Side-chain replacements in a nanobody against a HicA toxin

A binder to this site on the type II toxin-antitoxin system HicA family toxin from Pseudomonadota faced a mixed chemical problem. Helix, strand and loop lay side by side, presenting hydrocarbon that could be buried next to polar groups that would need new partners if they lost their water. All structures and binding effects described here were predicted by computer, and none was measured.

The target sequence was: MYNIQKKRKGKQKCLPYGYNTWQGGAVKQSEFRRWLESQGVDVTNGTNHLKLRYHDKRSVMPRHPGDEIKDTLRKAILKQLGLN

The starting nanobody was: QVQLVESGGGVVQPGRSLRLSCAASGFTFILYVLGWYRQAPGKQRELVARIDIDGITTNYADSVKGRFTISRDNSKNTMYLQMNSLKPEDTAVYYCAANDAPEESDDFKYWGQGTQVTVSS

Structure prediction before any mutation:
């Protein structure tokens, strides 16, 4: 859970995101990427995907930042990285 | 244990359609890049179609573009190839293939045994 001071620069902060708090709302791939980075996941470009690394574990995600990420794919990525 | 099993091949007349299926087990299907390859006798195996983990990003051989459609159903662990307007040059053994997306390899690691497609009058 990440908490940003609400009043800085007048912009709406992102809701606190744990992998269990995305129920009922669409999540963009760019938002999921930023959350992963905030958790310490290294994100680099691969040929066809964003490459994800967390400790000794690896995964990928698509790189269509404006698109939503399906819950089943997001959960599979989190399981592969050990963030579930 | 990884298994890929193709089905749906057969003998058809030119202009007809077939739908191939590839049932997968033994791995986390949703995180695999999938593809169809084909090999005619005496020829090199060639990529026919490829579909990424997003289910949207696809690549096709020029010879099948506009006629063939690759798709995946992650809920059934199954990949499909819809082959329309079949031509005699589409005659080949068709193989499904899969690779773990984090490997970022153009080489597919897992292969099915193949299904024969024959297009003839």
């Amino acid at each position: 859970m990440y908490n940003i001071q609400k009043k800085r620069k007048g912009k709406q902060k992102c809701l606190p995101y744990g992998y269990n708090t995305w129920q009922g709302g669409a999540v963009k791939q760019s938002e999921f990427r930023r959350w992963l980075e905030s958790q310490g996941v290294d994100v680099t470009n691969g040929t066809n995907h964003l490459k994800l690394r967390y400790h000794d574990k690896r995964s990928v995600m698509p790189r269509h930042p404006g698109d939503e990420i399906k819950d089943t794919l997001r959960k599979a990525i989190l399981k592969q990285l050990g963030l579930n | 244990q990884v298994q890929l099993v193709e089905s749906g091949g057969g003998v058809v007349q030119p202009g007809r359609s077939l739908r191939l299926s590839c049932a997968a087990s033994g791995f986390t299907f949703i995180l695999y890049v999938l593809g169809w390859y084909r090999q005619a006798p005496g020829k090199q195996r060639e990529l026919v179609a490829r579909i990424d983990i997003d289910g949207i990003t696809t690549n096709y051989a020029d010879s099948v573009k506009g006629r063939f459609t690759i798709s995946r159903d992650n809920s059934k662990n199954t990949m499909y190839l819809q082959m329309n307007s079949l031509k005699p040059e589409d005659t080949a053994v068709y193989y499904c293939a899969a690779n773990d997306a984090p490997e970022e390899s153009d080489d597919f690691k897992y292969w099915g045994q193949g299904t024969q497609v024959t297009v003839s009058s």

Residues are numbered sequentially along each chain, not by an antibody scheme. In the binder's CDR1 loop, Ile30 and Leu31 lay against a target helix. In CDR2, Asp52, Ile53, Asp54 and Thr57 gathered around target His49, Pro62 and His64, while Pro102 and Glu104 of CDR3 met the target's strands and an adjoining loop. Each trial was compared with the reference, the best design up to that point.

Trial 1, R50K in CDR2, left the modelled interaction about the same. Arg50 had only grazed target Asn48, and lysine found no lasting partner. A salt bridge appeared between binder Glu103 and target Arg58 without evident benefit, and the starting design remained the reference.

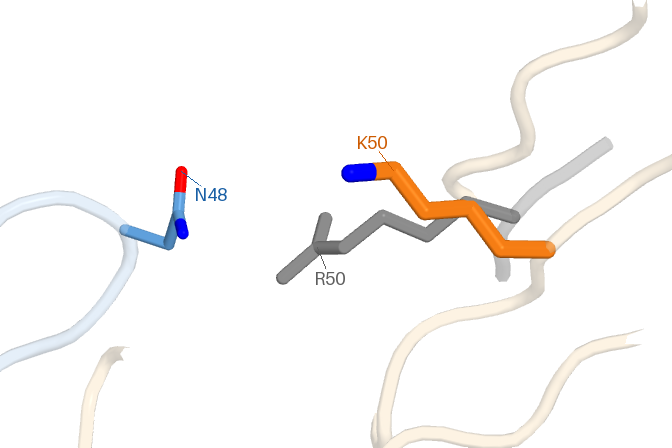
R50K beside target Asn48, with the old side chain in gray, the new one in orange and the target's residues in blue. Throughout, dashed lines are the polar contacts of just the one model drawn; some don't hold up in repeat predictions, and the text doesn't count them.

In trial 2, E104Q in CDR3 made the modelled interaction stronger. Glu104 had hydrogen-bonded to target His49 and the backbone of Thr47 and Asn48. With the neutral amide, the pose shifted and Gln104 rested against target Arg58. Binder Leu31 also reached target Leu73 and Ile77, and binder Glu103 met target Gly46. The gain may therefore have come from the repositioning as a whole. This design became the reference.

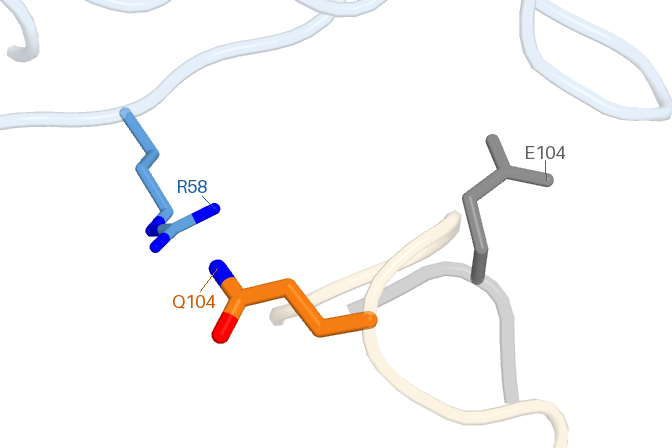
E104Q with target Arg58, the old binder superimposed on the new pose.

T28S in CDR1, trial 3, weakened the modelled interaction. Thr28 had made only glancing contact with target Ala76 and Gln80, yet the serine variant could not be placed reliably. Such light contacts did not explain the loss.

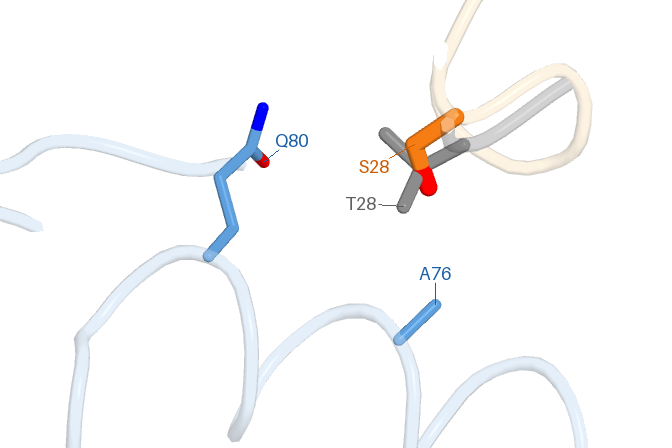
T28S near target Ala76 and Gln80.

With I53M in CDR2, trial 4, the modelled interaction became much weaker. Ile53 had sat against target His49 and Pro62, whereas the variant had no dependable binding position. A long, flexible side chain may have been a poor substitute for a compact, branched one.

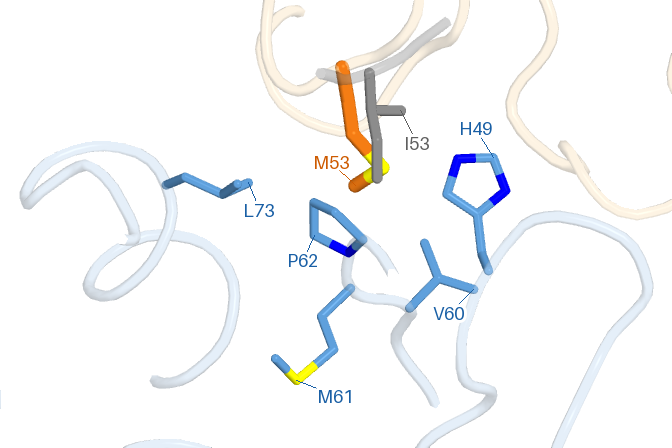
I53M among target His49, Val60, Met61, Pro62 and Leu73.

Trial 5 introduced L31T in CDR1, and the modelled interaction got weaker. Leu31 had covered Leu73, Ala76, Ile77 and Gln80 on the target helix. The variant's placement was uncertain, but the shorter, more polar threonine probably could not bury this largely hydrophobic patch as well.

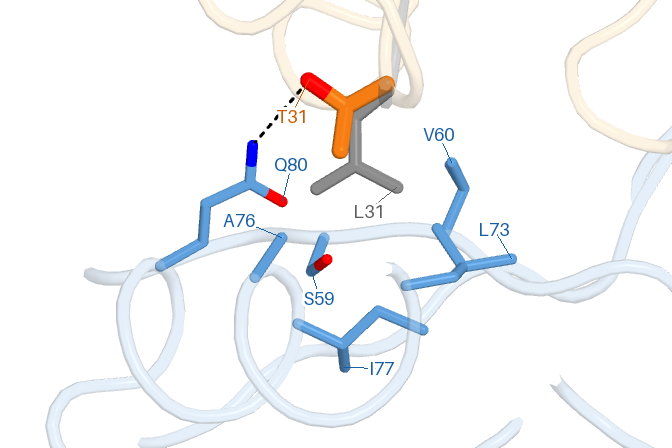
L31T with target Leu73, Ala76, Ile77 and Gln80.

Q104M gave a weaker modelled interaction in trial 6. Glutamine had leaned on target Arg58, and with methionine no trustworthy pose emerged. The two are similar in length, which suggested that polarity mattered here. The reference still carried E104Q alone.

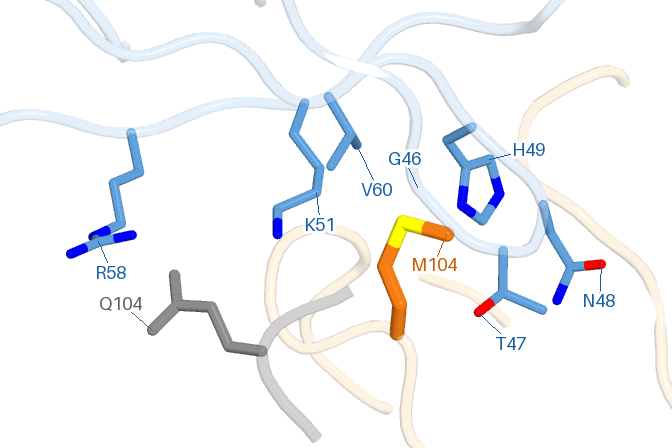
Q104M laid onto the earlier design's pose, with target Gly46 to His49, Lys51 and Arg58.

In trial 7, P102W in CDR3 strengthened the modelled interaction. Proline had only brushed target His49 and Val60, while tryptophan spread over Lys51, Arg53, Arg58, Ser59 and Val60 of the target. An indole ring can lie favorably along lysine and arginine side chains, which plausibly helped. The pose also moved: binder Ala101 gained a backbone hydrogen bond with target His49, and binder Gln104 gained packing against target Gly46 and a bond to the Thr47 backbone. In exchange, binder Leu31 left target Leu73 and Ile77, and binder Asp54 lost its bond to target His64. P102W joined E104Q in the reference.

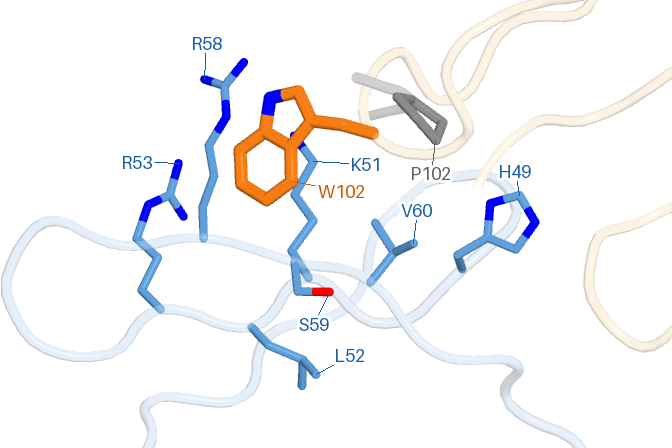
P102W with target His49, Lys51, Arg53 and Arg58 to Val60.

Trial 8 combined Y32E+Q104E, in CDR1 and CDR3, and the modelled interaction was essentially unchanged. Neither residue at position 32 engaged the target steadily. Glu104, like Gln104, hydrogen-bonded to the backbone of target Thr47, Asn48 and His49. Added contacts, including a salt bridge from binder Glu103 to target Arg58, brought no net gain. Glutamine's earlier advantage may have depended on its surroundings, although the paired replacement left this unsettled. Neither change was kept.

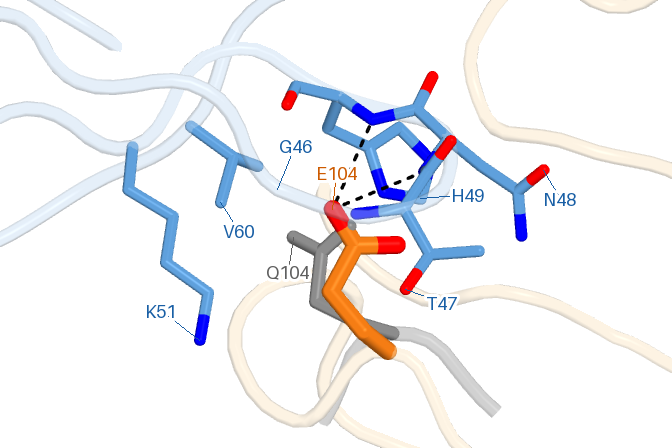
Q104E beside target Gly46 to His49 and Lys51.

I56R in CDR2, trial 9, made no appreciable difference to the modelled interaction. Ile56 had no stable target contact, and arginine merely skimmed target Gln29 and Asp67, apparently too loosely for its charge to help.

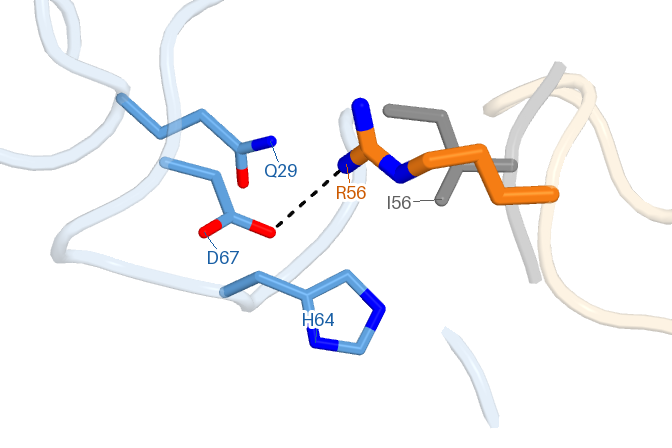
I56R near target Gln29, His64 and Asp67.

After D52E+I53L in CDR2, trial 10, the modelled interaction was weaker. Glu52 preserved the hydrogen bond to target His49 but lost aspartate's packing against it. Leu53 still touched target His49 and Pro62, while trading Met61 for Leu73. Both replacements conserved chemistry and altered shape, and either could have caused the loss.

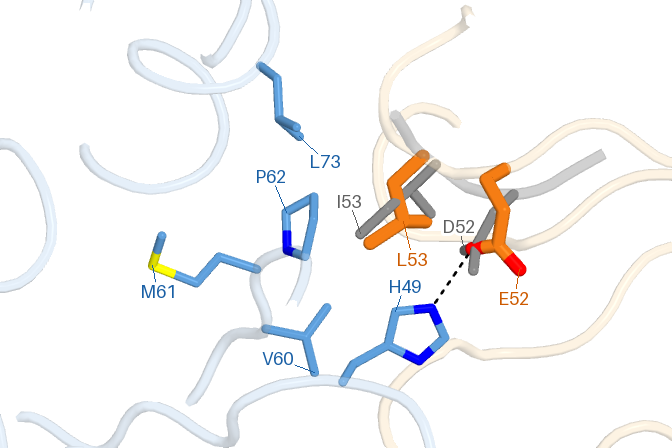
D52E+I53L with target His49, Met61, Pro62 and Leu73.

In trial 11, Q104N left the modelled interaction about level with the reference. The shorter amide lost contact with target Lys51 but still bonded to the backbone of Thr47, Asn48 and His49, which probably accounted for the tolerance.

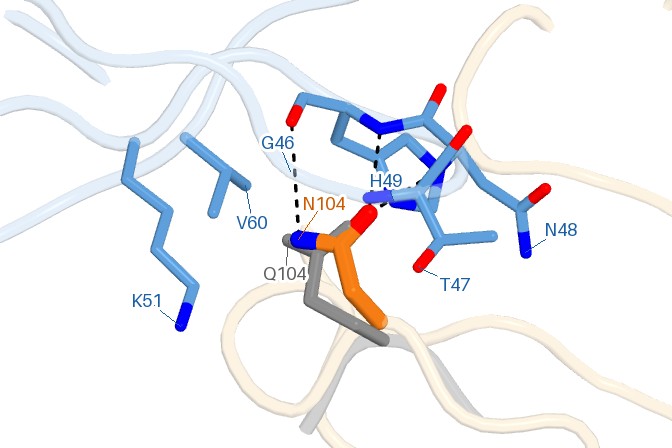
Q104N with target Gly46 to His49 and Lys51.

Under Q104S, trial 12, the modelled interaction held roughly steady. Serine gave up glutamine's bonds to the loop backbone and formed one to target Lys51, while binder Ala101 settled against target His49 and Val60. The position seemed to accept more than one polar arrangement. Gln104 stayed in the reference.

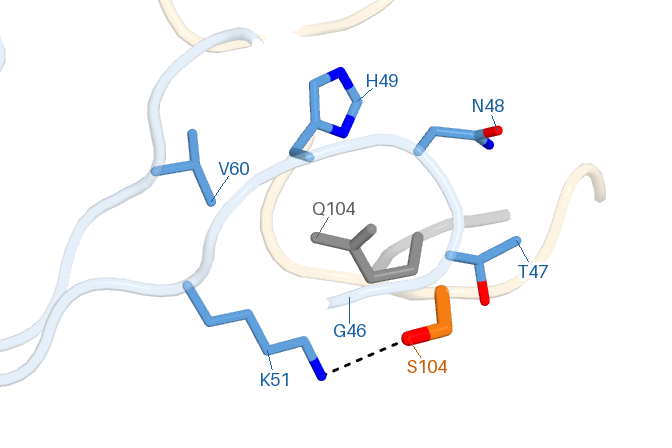
Q104S with target Gly46 to His49, Lys51 and Val60.

Trial 13, I53V, produced a weaker modelled interaction. Isoleucine had touched target His49, Met61 and Pro62, but valine reached only Pro62. Removing a single carbon probably left this spot underfilled.

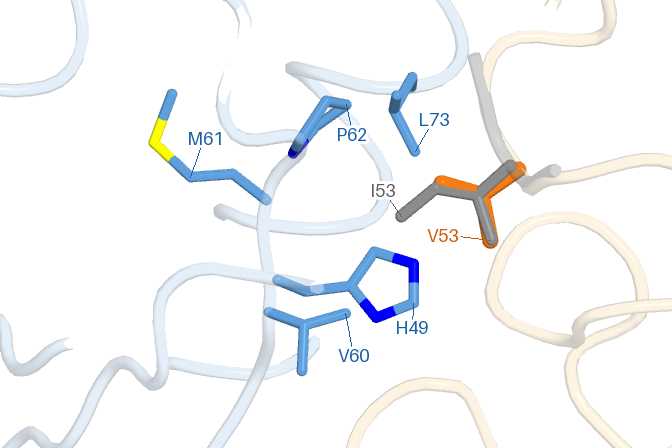
I53V beside target His49, Met61 and Pro62.

D52N weakened the modelled interaction in trial 14. Asparagine both hydrogen-bonded to target His49 and lay against it, just as aspartate had, so the contacts gave no explanation. One possibility was that a charged carboxylate made a better partner for histidine than a neutral amide.

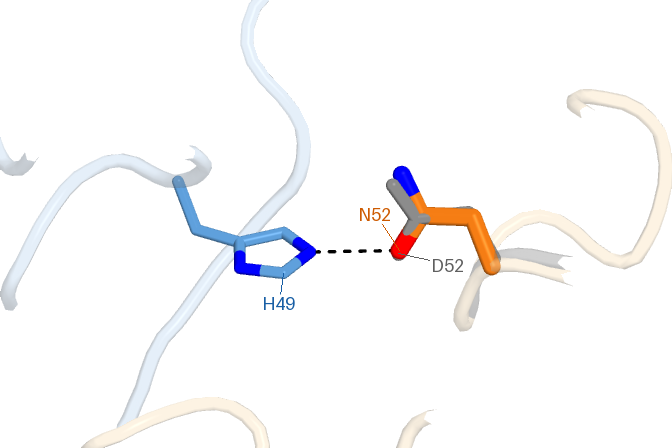
D52N beside target His49.

In trial 15, I53Y made the modelled interaction much weaker. Tyrosine added hydrogen bonds to target His49 and the Met61 backbone, and it reached Val60 and Leu73. However, target His49 lost its packing with binder Asp52 and its backbone hydrogen bond with binder Ala101. The bulky ring may have disturbed its neighbors, at a cost that its own new contacts could not repay.

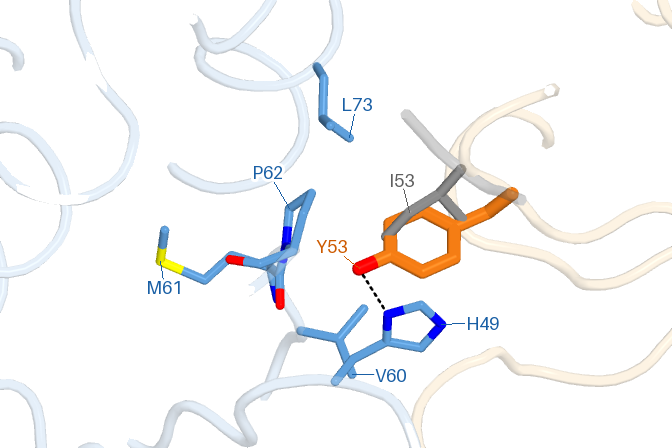
I53Y among target His49, Val60, Met61, Pro62 and Leu73.

Trial 16 tested W102D, and the modelled interaction grew weaker. Aspartate formed a salt bridge with target Arg58, but of tryptophan's broad packing only the contact with target Val60 survived. Binder Gln104 also lost its hold on target Gly46, Thr47 and Asn48. The new charge pair apparently did not make up for these losses.

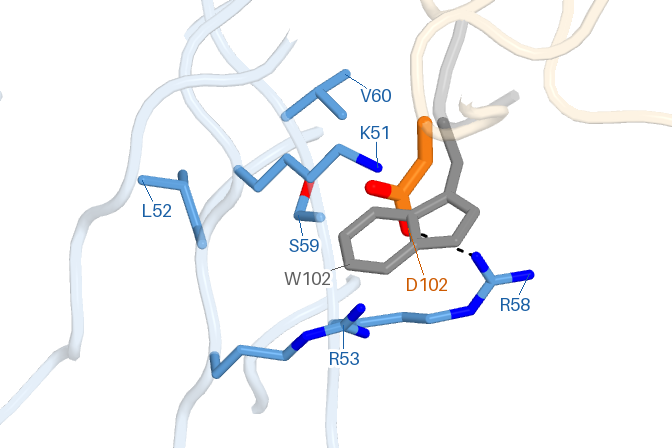
W102D with target Lys51, Arg53 and Arg58 to Val60.

With I30L in CDR1, trial 17, the modelled interaction came out weaker. Both isomers touched target Leu73, but leucine exchanged target Thr72 for Ala76. Its different branching may have fitted the helix less comfortably.

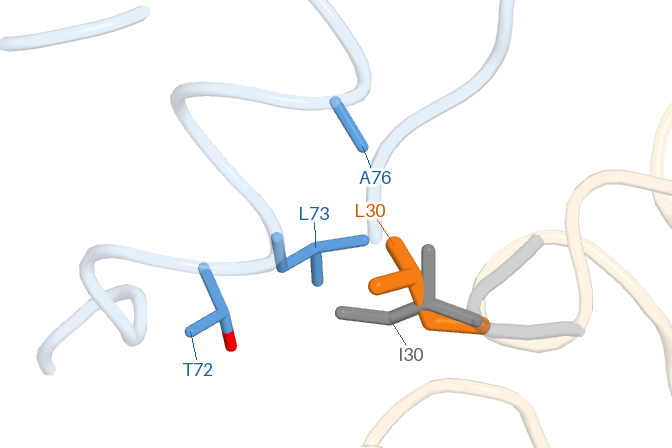
I30L beside target Thr72, Leu73 and Ala76.

Trial 18 paired I30A+W102N, and the modelled interaction became much stronger. Ala30 kept contact with target Leu73 and released Thr72, which now hydrogen-bonded to Asn74 of the binder's framework. Asn102 retained only target Ser59 from tryptophan's footprint but gained a hydrogen bond to target Gln80. Binder Leu31 and Ile53 both closed onto target Leu73, although binder Ala101 lost its bond to target His49. The smaller side chains may have let the nanobody sit closer to the helix. Neither replacement was tried alone, so the credit belonged to the pair, and both were kept.

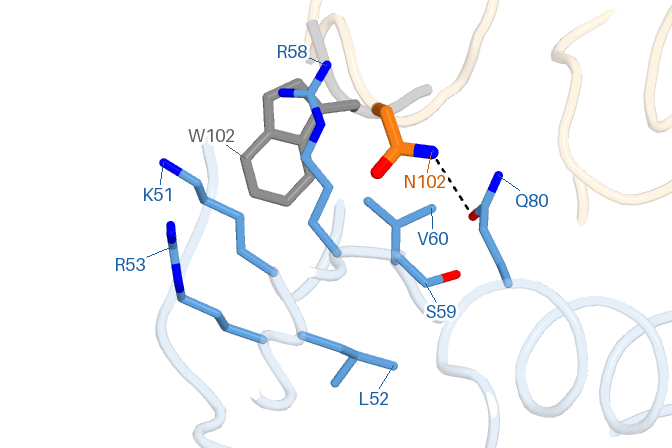
W102N with target Lys51, Arg53, Arg58 to Val60 and Gln80.

The best design overall thus carried I30A+W102N+Q104 in place of the starting residues, the glutamine coming from E104Q. Its modelled interaction was much stronger than that of the starting nanobody, and its interface was predicted with confidence.

Its sequence was: QVQLVESGGGVVQPGRSLRLSCAASGFTFALYVLGWYRQAPGKQRELVARIDIDGITTNYADSVKGRFTISRDNSKNTMYLQMNSLKPEDTAVYYCAANDANEQSDDFKYWGQGTQVTVSS

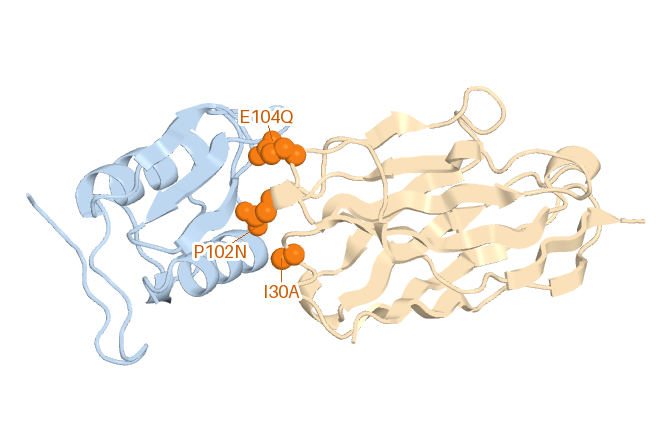
The whole final complex, with the target in pale blue, the binder in pale orange and the side chains that differ from the start as orange spheres.

Taken together, the predictions favored a binder that covered the target helix with hydrocarbon and fitted closely around target His49. Binder Leu31 supplied much of that cover, and threonine there fared worse. Binder position 52 did best with a short, charged aspartate. Position 53 called for isoleucine, spanning target His49, Met61, Pro62 and Leu73, and smaller, more flexible or aromatic side chains were all disfavored.

The predictions also favored a small Ala30 together with a neutral, polar Asn102 in the binder, a combination that came with hydrogen bonds to target Thr72 and Gln80. Leucine at 30 and aspartate at 102 were choices to avoid. Binder position 104, facing the target loop from Gly46 to His49, accepted several polar side chains but not methionine, and Thr28 was better retained. Extra salt bridges to target Arg58 never came with a predicted gain, so fit appeared to count for more here than added charge pairs.